# Editing a nanobody against a bacterial putative pre-16S rRNA nuclease

Target, a bacterial putative pre-16S rRNA nuclease: MRILGIDHGDKRVGLALSDPLGITAQPLATISAVEAMAKIKDVIIQYPEIALIVVGLPKNLRGEIGPQGEKVQQFMAELKTITDLKIISWDERFSTKAMERELIEAGLSREKRKSVIDKLAAAAILQNYLDSQRHAPKN

Starting nanobody, numbered sequentially along its chain: DVQLQASGGGSVQAGGSLRLSCVASQNVFTGMLAGWYRQVPGSQRERVALILLGLPLYAGSVEGRFTISRDNAKNSIYLQMNNLKPEDSAVYYCRAVAGGEYWGQGTQVTVSS

Predicted starting complex, target first:
């Protein structure tokens, strides 16, 4: 089965897709927020083996859902109107922070880091989810 | 424990090629980051080539000459090093980030002019 990862933003939505075994996440697309529902519906049709949608959920420094998290919850509610697939939220704080740290250490400029992060944020969220399912419980 | 074991180092003349391998005892190269670093005695360890969520990133000094690759079925990553230069001489270390951080013990590469 495949898993679809989503990074929702005000202007753009990032998509990532797992391999058929649900081990590795790869970026799929960055789409406009205005077109998001239509494009996601197309992706679900293109990949009928998608069995789960994982949506990144931003939380504030205290781990609370703020205004951006509320927008994500509204987005998830809208998603439920276009598909019967199971939709879950996933805390995105640690995966995106860890990715940014590695890009800083790689010496990328702020502008290049923003570009890479925008491209890979959905994949980072999805990969963190996949890792938690494969290694929890630990051996 | 997760163990990373690097191999494939050796001595080669400038212009030559080497292929480094790093095998993991568990499947840790499927995580956020896998890559190669190098260190010359007395210097800080520097990045050579990384795979970050499928995106390869290279140090400018090696771009076009080195290629990182991954084989998840073998729990391995590789570094193909072409057109080697004396300044590429170093101990090369592999690294994985997958929940935790893991480092190999290193393999020596020596390039003679």
């Amino acid at each position: 089965m495949r898993i679809l990862g989503i990074d929702h933003g005000d202007k753009r939505v990032g998509l990532a897709l797992s391999d058929p075994l649900g081990i590795t996440a790869q970026p799929l697309a960055t789409i406009s927020a205005v077109e998001a529902m239509a494009k996601i519906k197309d992706v679900i049709i293109q990949y009928p083996e998608i069995a789960l949608i994982v949506v990144g959920l931003p939380k504030n420094l205290r781990g609370e859902i703020g205004p951006q998290g509320e927008k994500v919850q509204q987005f998830m509610a809208e998603l439920k109107t276009i598909t019967d697939l199971k939709i879950i939220s996933w805390d995105e704080r640690f995966s995106t922070k860890a990715m940014e740290r590695e890009l800083i250490e790689a010496g990328l400029s702020r502008e290049k880091r923003k570009s890479v992060i925008d491209k890979l944020a959905a994949a980072a969220i999805l990969q963190n989810y996949l890792d938690s399912q494969r290694h929890a419980p630990k051996n | 424990d997760v163990q990373l074991q690097a191999s494939g180092g050796g001595s080669v003349q400038a212009g030559g090629s080497l292929r480094l391998s790093c095998v993991a005892s568990q499947n840790v190269f499927t995580g956020m980051l896998a890559g190669w670093y190098r260190q010359v005695p007395g210097s800080q360890r520097e990045r050579v080539a990384l795979i970050l969520l499928g995106l390869p990133l290279y140090a400018g000094s090696v771009e076009g000459r080195f290629t990182i690759s991954r084989d998840n079925a073998k729990n391995s990553i590789y570094l193909q090093m072409n057109n080697l230069k004396p300044e590429d001489s170093a101990v090369y270390y592999c690294r994985a980030v997958a929940g935790g951080e893991y480092w190999g013990q290193g393999t020596q590469v020596t390039v003679s002019s």

All structures and binding outcomes here are computational predictions, and none has been measured.

## Round 1

Problem: How do the CDR1 edits M32→N and L33→W look for binding?

Solution: Poor; predicted binding deteriorates sharply. In the starting design, M32 rests against target A98 and M99, and L33 against target E102. The variant cannot be placed reliably. Polar asparagine may suit that nonpolar patch badly, or tryptophan may be too bulky. The start remains the incumbent.

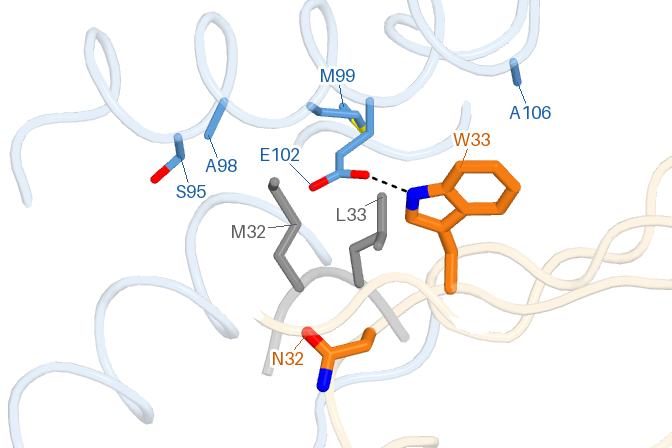
L33→W and M32→N near target A98, M99 and E102, with old side chains gray, new ones orange and target residues blue. Only one of the repeated predictions is pictured each time, with dashes for its possible hydrogen bonds; a bond that most other predictions lack is treated as absent in the text.

## Round 2

Problem: What is the likely effect of L33→P alone?

Solution: Likely a loss in binding, so the edit is dropped. Leucine lies against target E102, whereas the proline variant has no dependable docking. Proline restricts the backbone and lacks an amide hydrogen, which may distort CDR1.

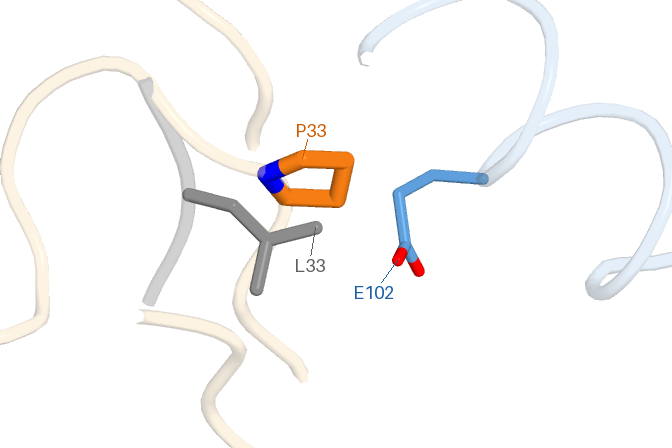
L33→P beside target E102.

## Round 3

Problem: How do T30→I, G31→N and L33→K in CDR1, with L52→K in CDR2, compare with the incumbent?

Solution: They probably underperform it badly and are discarded. The incumbent's T30 meets target I23 and hydrogen-bonds through its backbone to Q127, while binder L52 nestles against target M99, L103 and L120. No convincing complex emerges for the variant. Burying lysine's charge in that greasy patch is one plausible cause.

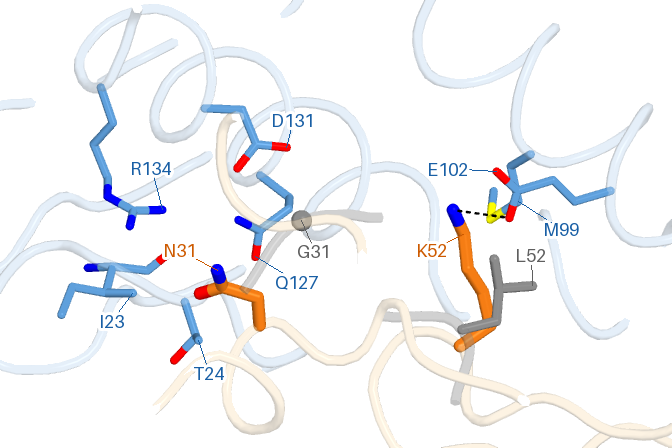
L52→K and G31→N, with target M99, E102, Q127 and D131.

## Round 4

Problem: Is binding better after N27→L in CDR1 and L52→I, L53→D and L55→Y in CDR2?

Solution: No, it is predicted to be far worse, and the incumbent stays. The three original leucines cover a largely hydrophobic target surface including M99, V116, L120 and A124. The variant's placement is uncertain. Aspartate would be costly to bury there, though no edit is tested separately.

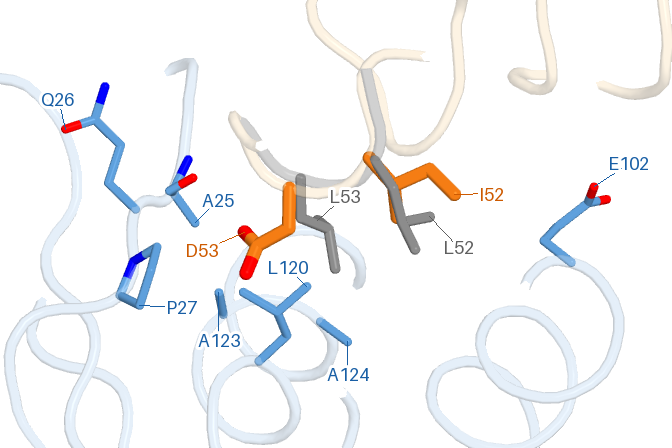
L53→D and L52→I laid onto the earlier pose, near target L120, A123 and A124.

## Round 5

Problem: Would M32→F in CDR1 and R95→T in CDR3 tighten or loosen the grip on the target?

Solution: Tighten it, by prediction, making this the incumbent. F32 keeps methionine's contacts with target A98 and M99, adds S95 and A124, and forms a backbone hydrogen bond to D131. Its broad ring plausibly fills this surface better.

T95 gives up the salt bridge to target E102, but the binder shifts and its framework R47 forms one. Binder L57 gains target L103 and A106, while binder L52 and L55 leave target L120. Neither edit can take sole credit.

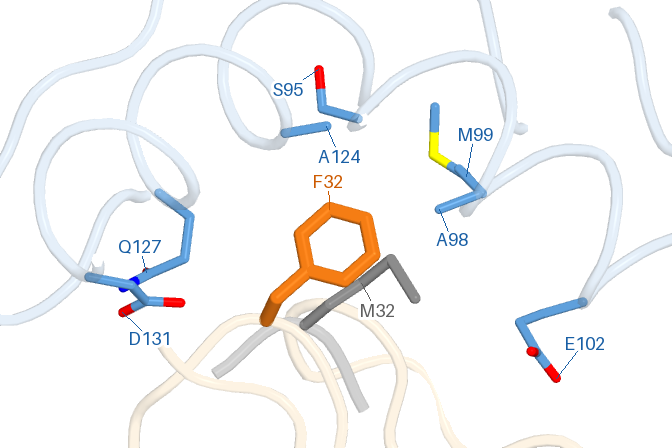
M32→F among target S95, A98, M99, A124 and D131.

## Round 6

Problem: Which bin fits T30→P in CDR1: stronger binder, weaker binder or no change?

Solution: Stronger predicted binder, and the new incumbent. In the shifted pose, T30 only grazes target I23, T24, Q127 and R134. Proline settles against I23. Its nonpolar ring suits isoleucine and may also steady the loop.

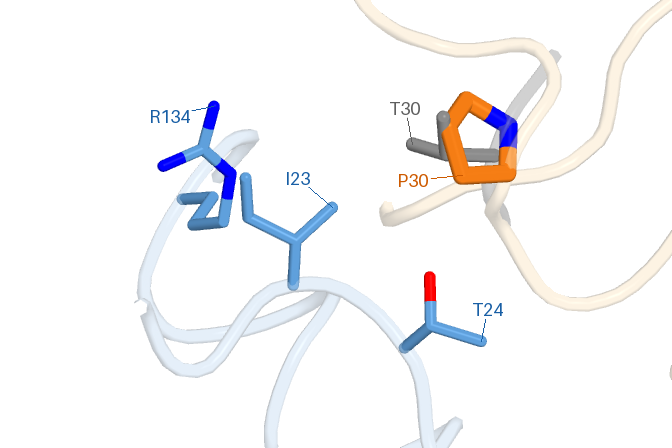
T30→P near target I23, T24 and R134.

## Round 7

Problem: How do Q26→L, V28→Q and L33→H in CDR1, with Y58→K in CDR2, look for binding?

Solution: Very poor; predicted binding falls steeply, and the edits are dropped. The incumbent's V28 leans on target H135 and its L33 on E102, while its Q26 and Y58 make only glancing contact. The variant finds no trustworthy pose. Making positions 28 and 33 polar may weaken their packing.

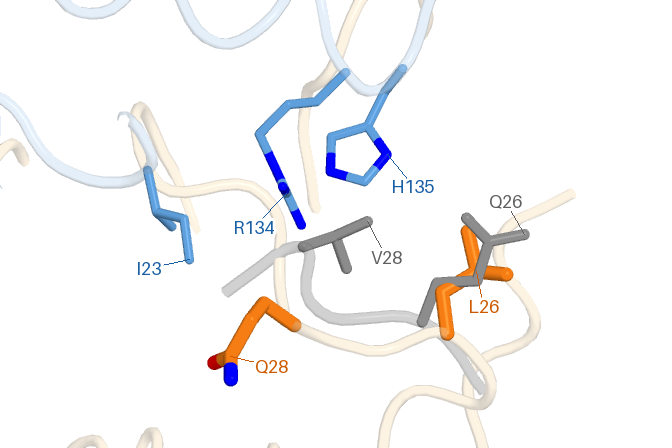
V28→Q and Q26→L laid onto the earlier pose, near target R134 and H135.

## Round 8

Problem: What is the likely effect of L33→I?

Solution: Likely no real change, so the incumbent keeps leucine. Both isomers lie against target E102, and their similar size and nonpolar character probably serve equally well.

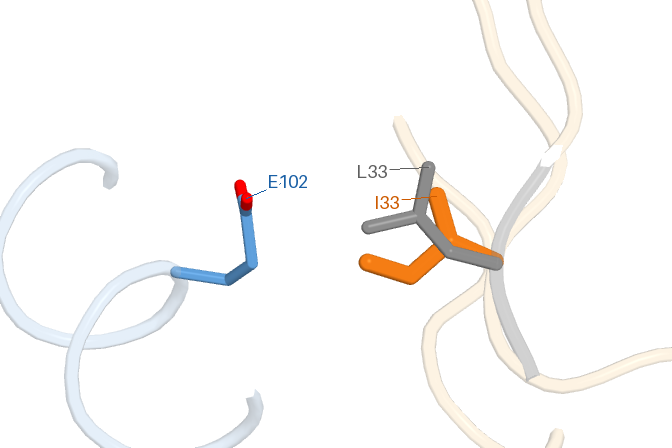
L33→I beside target E102.

## Round 9

Problem: How do L33→V in CDR1 and G99→Q in CDR3 compare with the incumbent?

Solution: They probably fall far short and are not kept. V33 preserves the contact with target E102. Q99 presses against target H135, which glycine only brushed. Meanwhile binder N27 loses its backbone hydrogen bond to H135, V28 loses contact with it too, and binder A98 leaves target D131. This suggests that glutamine crowds its neighbors, although valine may contribute.

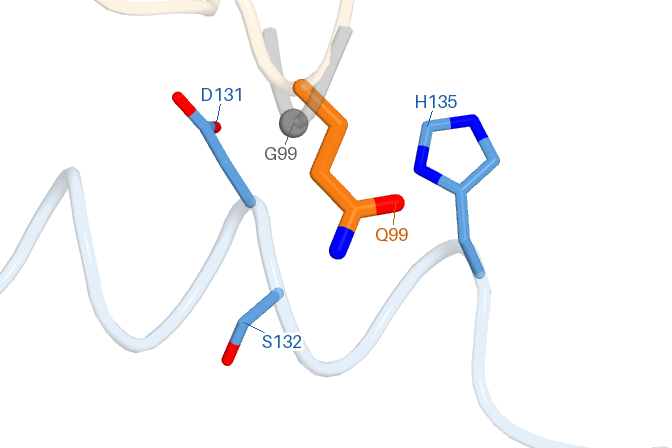
G99→Q near target D131, S132 and H135.

## Round 10

Problem: Is binding better after L33→I together with L52→N, L53→V and Y58→F in CDR2?

Solution: No, it is expected to be much worse, and the incumbent stands. The binder docks differently. I33 moves from target E102 to M99, L103 and V116; N52 loses leucine's hold on M99 and L103; V53 trades A124 and Q127 for L103. F58 makes no lasting contact. Since L33→I alone is neutral, suspicion falls on CDR2, especially polar asparagine at a hydrophobic site.

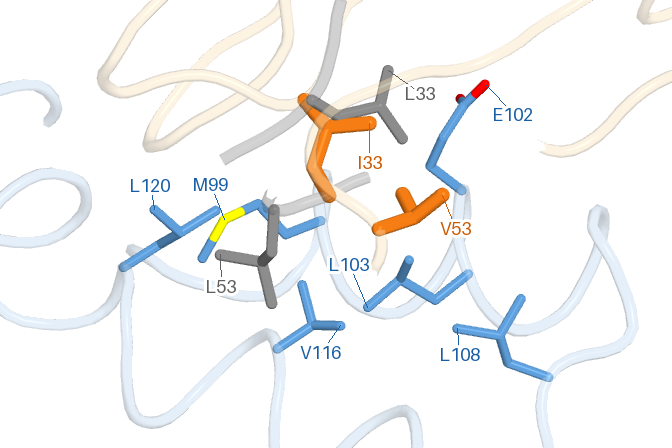
L53→V and L33→I near target M99, L103 and V116, with the old binder laid onto the new pose.

## Round 11

Problem: Would P30→S in CDR1 and L53→Y in CDR2 tighten or loosen the grip?

Solution: Loosen it greatly, the model predicts, so neither is kept. The incumbent's P30 touches target I23, and its L53 touches A124 and Q127. The variant's position is unresolved. Serine offers less nonpolar surface, and tyrosine may not fit.

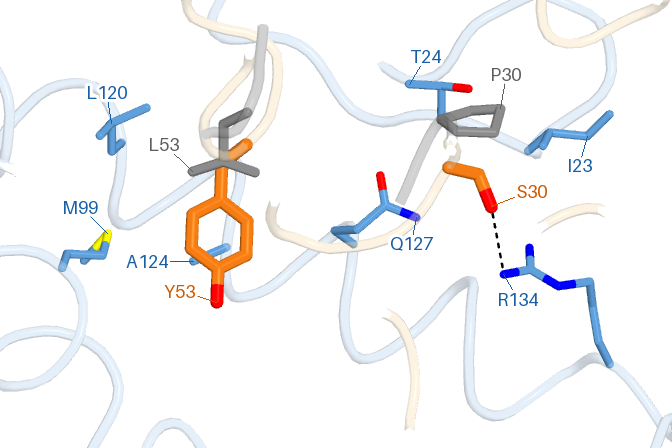
L53→Y and P30→S, with target I23, A124 and Q127.

## Round 12

Problem: Do V28→N, G31→S and L33→K in CDR1, with L50→F in CDR2, give a stronger binder, a weaker binder or no change?

Solution: A much weaker predicted binder, which is discarded. K33 gains a salt bridge to target E102, and S31 hydrogen-bonds to the backbone of target I23. But the pose shifts, and F50 makes no lasting contact. Binder residues 27 and 28 lose target H135, P30 loses I23, and F32 loses S95. The new polar bonds apparently cannot repay these losses.

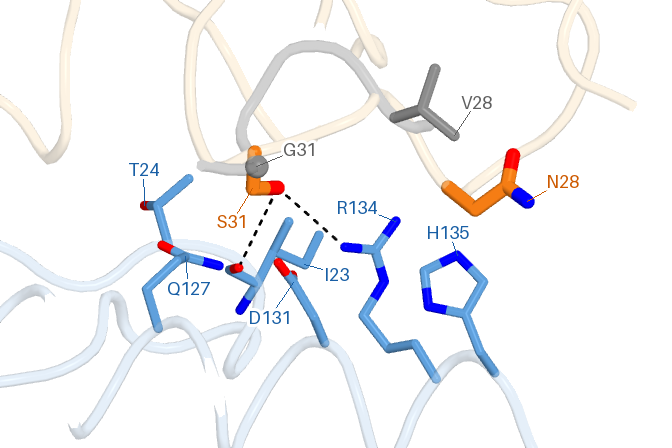
G31→S and V28→N near target I23, R134 and H135.

## Round 13

Problem: How does G31→W in CDR1 look for binding?

Solution: Very poor; modelled binding deteriorates sharply, so glycine stays. G31 only skims target Q127 and D131, yet the tryptophan variant cannot be docked convincingly. The loop may need glycine's small size or backbone freedom, consistent with the setbacks involving asparagine and serine here.

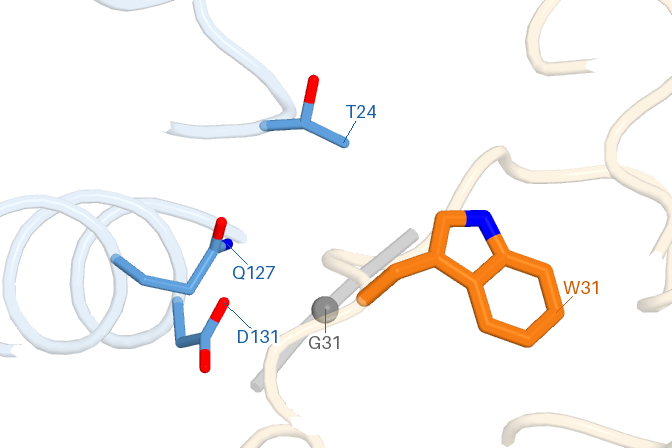
G31→W near target T24, Q127 and D131.

## Round 14

Problem: What is the likely effect of L33→I, the CDR2 edits L50→G and P56→I, and T95→R in CDR3?

Solution: Likely a gain in binding, and this becomes the incumbent. The restored R95 forms a salt bridge with target E102, which I33 still touches. Binder Y37 gains a hydrogen bond to E102 and R47 contacts target A106, while F32 loses target M99.

Neither G50 nor I56 holds the target, though removing L50, which brushed E102, may make room. Better pairing of that glutamate is a plausible explanation, but no edit's share is isolated.

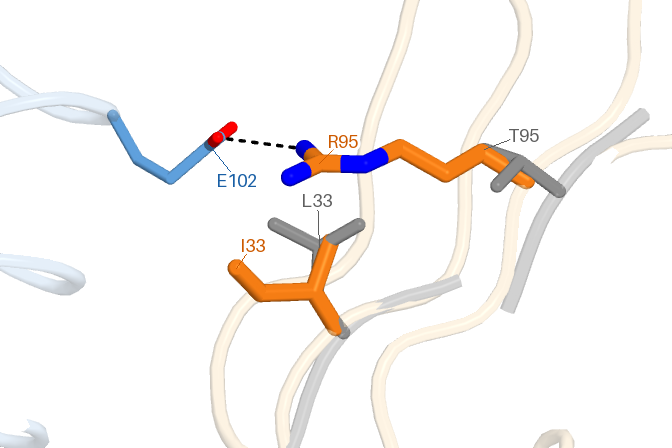
L33→I and T95→R beside target E102.

## Round 15

Problem: How does L53→Y alone compare with the incumbent?

Solution: It probably underperforms by a wide margin and is dropped. L53 fits against target A123, A124 and Q127, whereas the tyrosine variant has no reliable placement. The larger ring likely overfills this site, which could also explain round 11.

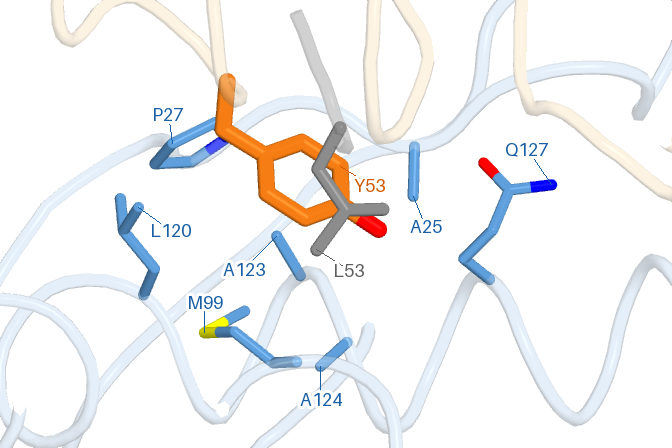
L53→Y near target A123, A124 and Q127.

## What this target wants

The best design comes from round 14 and is predicted to bind far better than the start. It carries T30→P, M32→F, L33→I, L50→G and P56→I, with R95 restored.

Final sequence: DVQLQASGGGSVQAGGSLRLSCVASQNVFPGFIAGWYRQVPGSQRERVAGILLGLILYAGSVEGRFTISRDNAKNSIYLQMNNLKPEDSAVYYCRAVAGGEYWGQGTQVTVSS

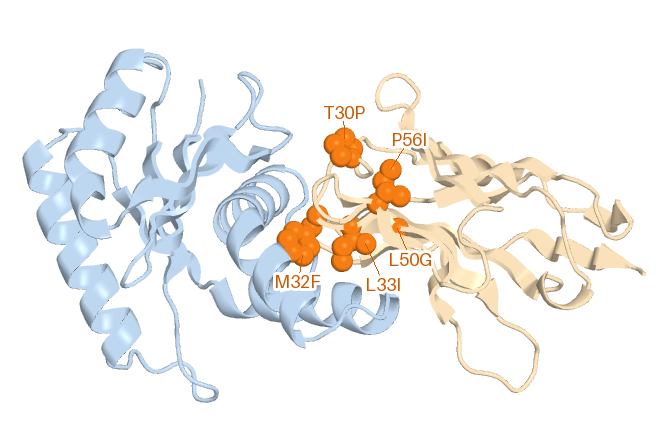
The final complex, with the target pale blue, the binder pale orange and side chains that differ from the start as orange spheres.

The predictions favor nonpolar packing along the target's helices. Binder F32 covers target S95, A98, A124 and Q127, while L52 meets M99 and L103, and L53 meets A123, A124 and Q127. Around them, binder P30 rests on target I23, L57 on A106, and V97 on F94.

They also favor polar partners for the target's acidic residues: binder R47, R95 and Y37 converge on E102, and R47 also pairs with E105. Beside E102, binder position 33 does equally well with leucine or isoleucine.

On their own, proline at binder position 33, tryptophan at 31 and tyrosine at 53 each lower predicted binding. Polar or charged residues at 52 and 53, and glutamine at 99, also look best avoided, though that evidence comes only from combined edits.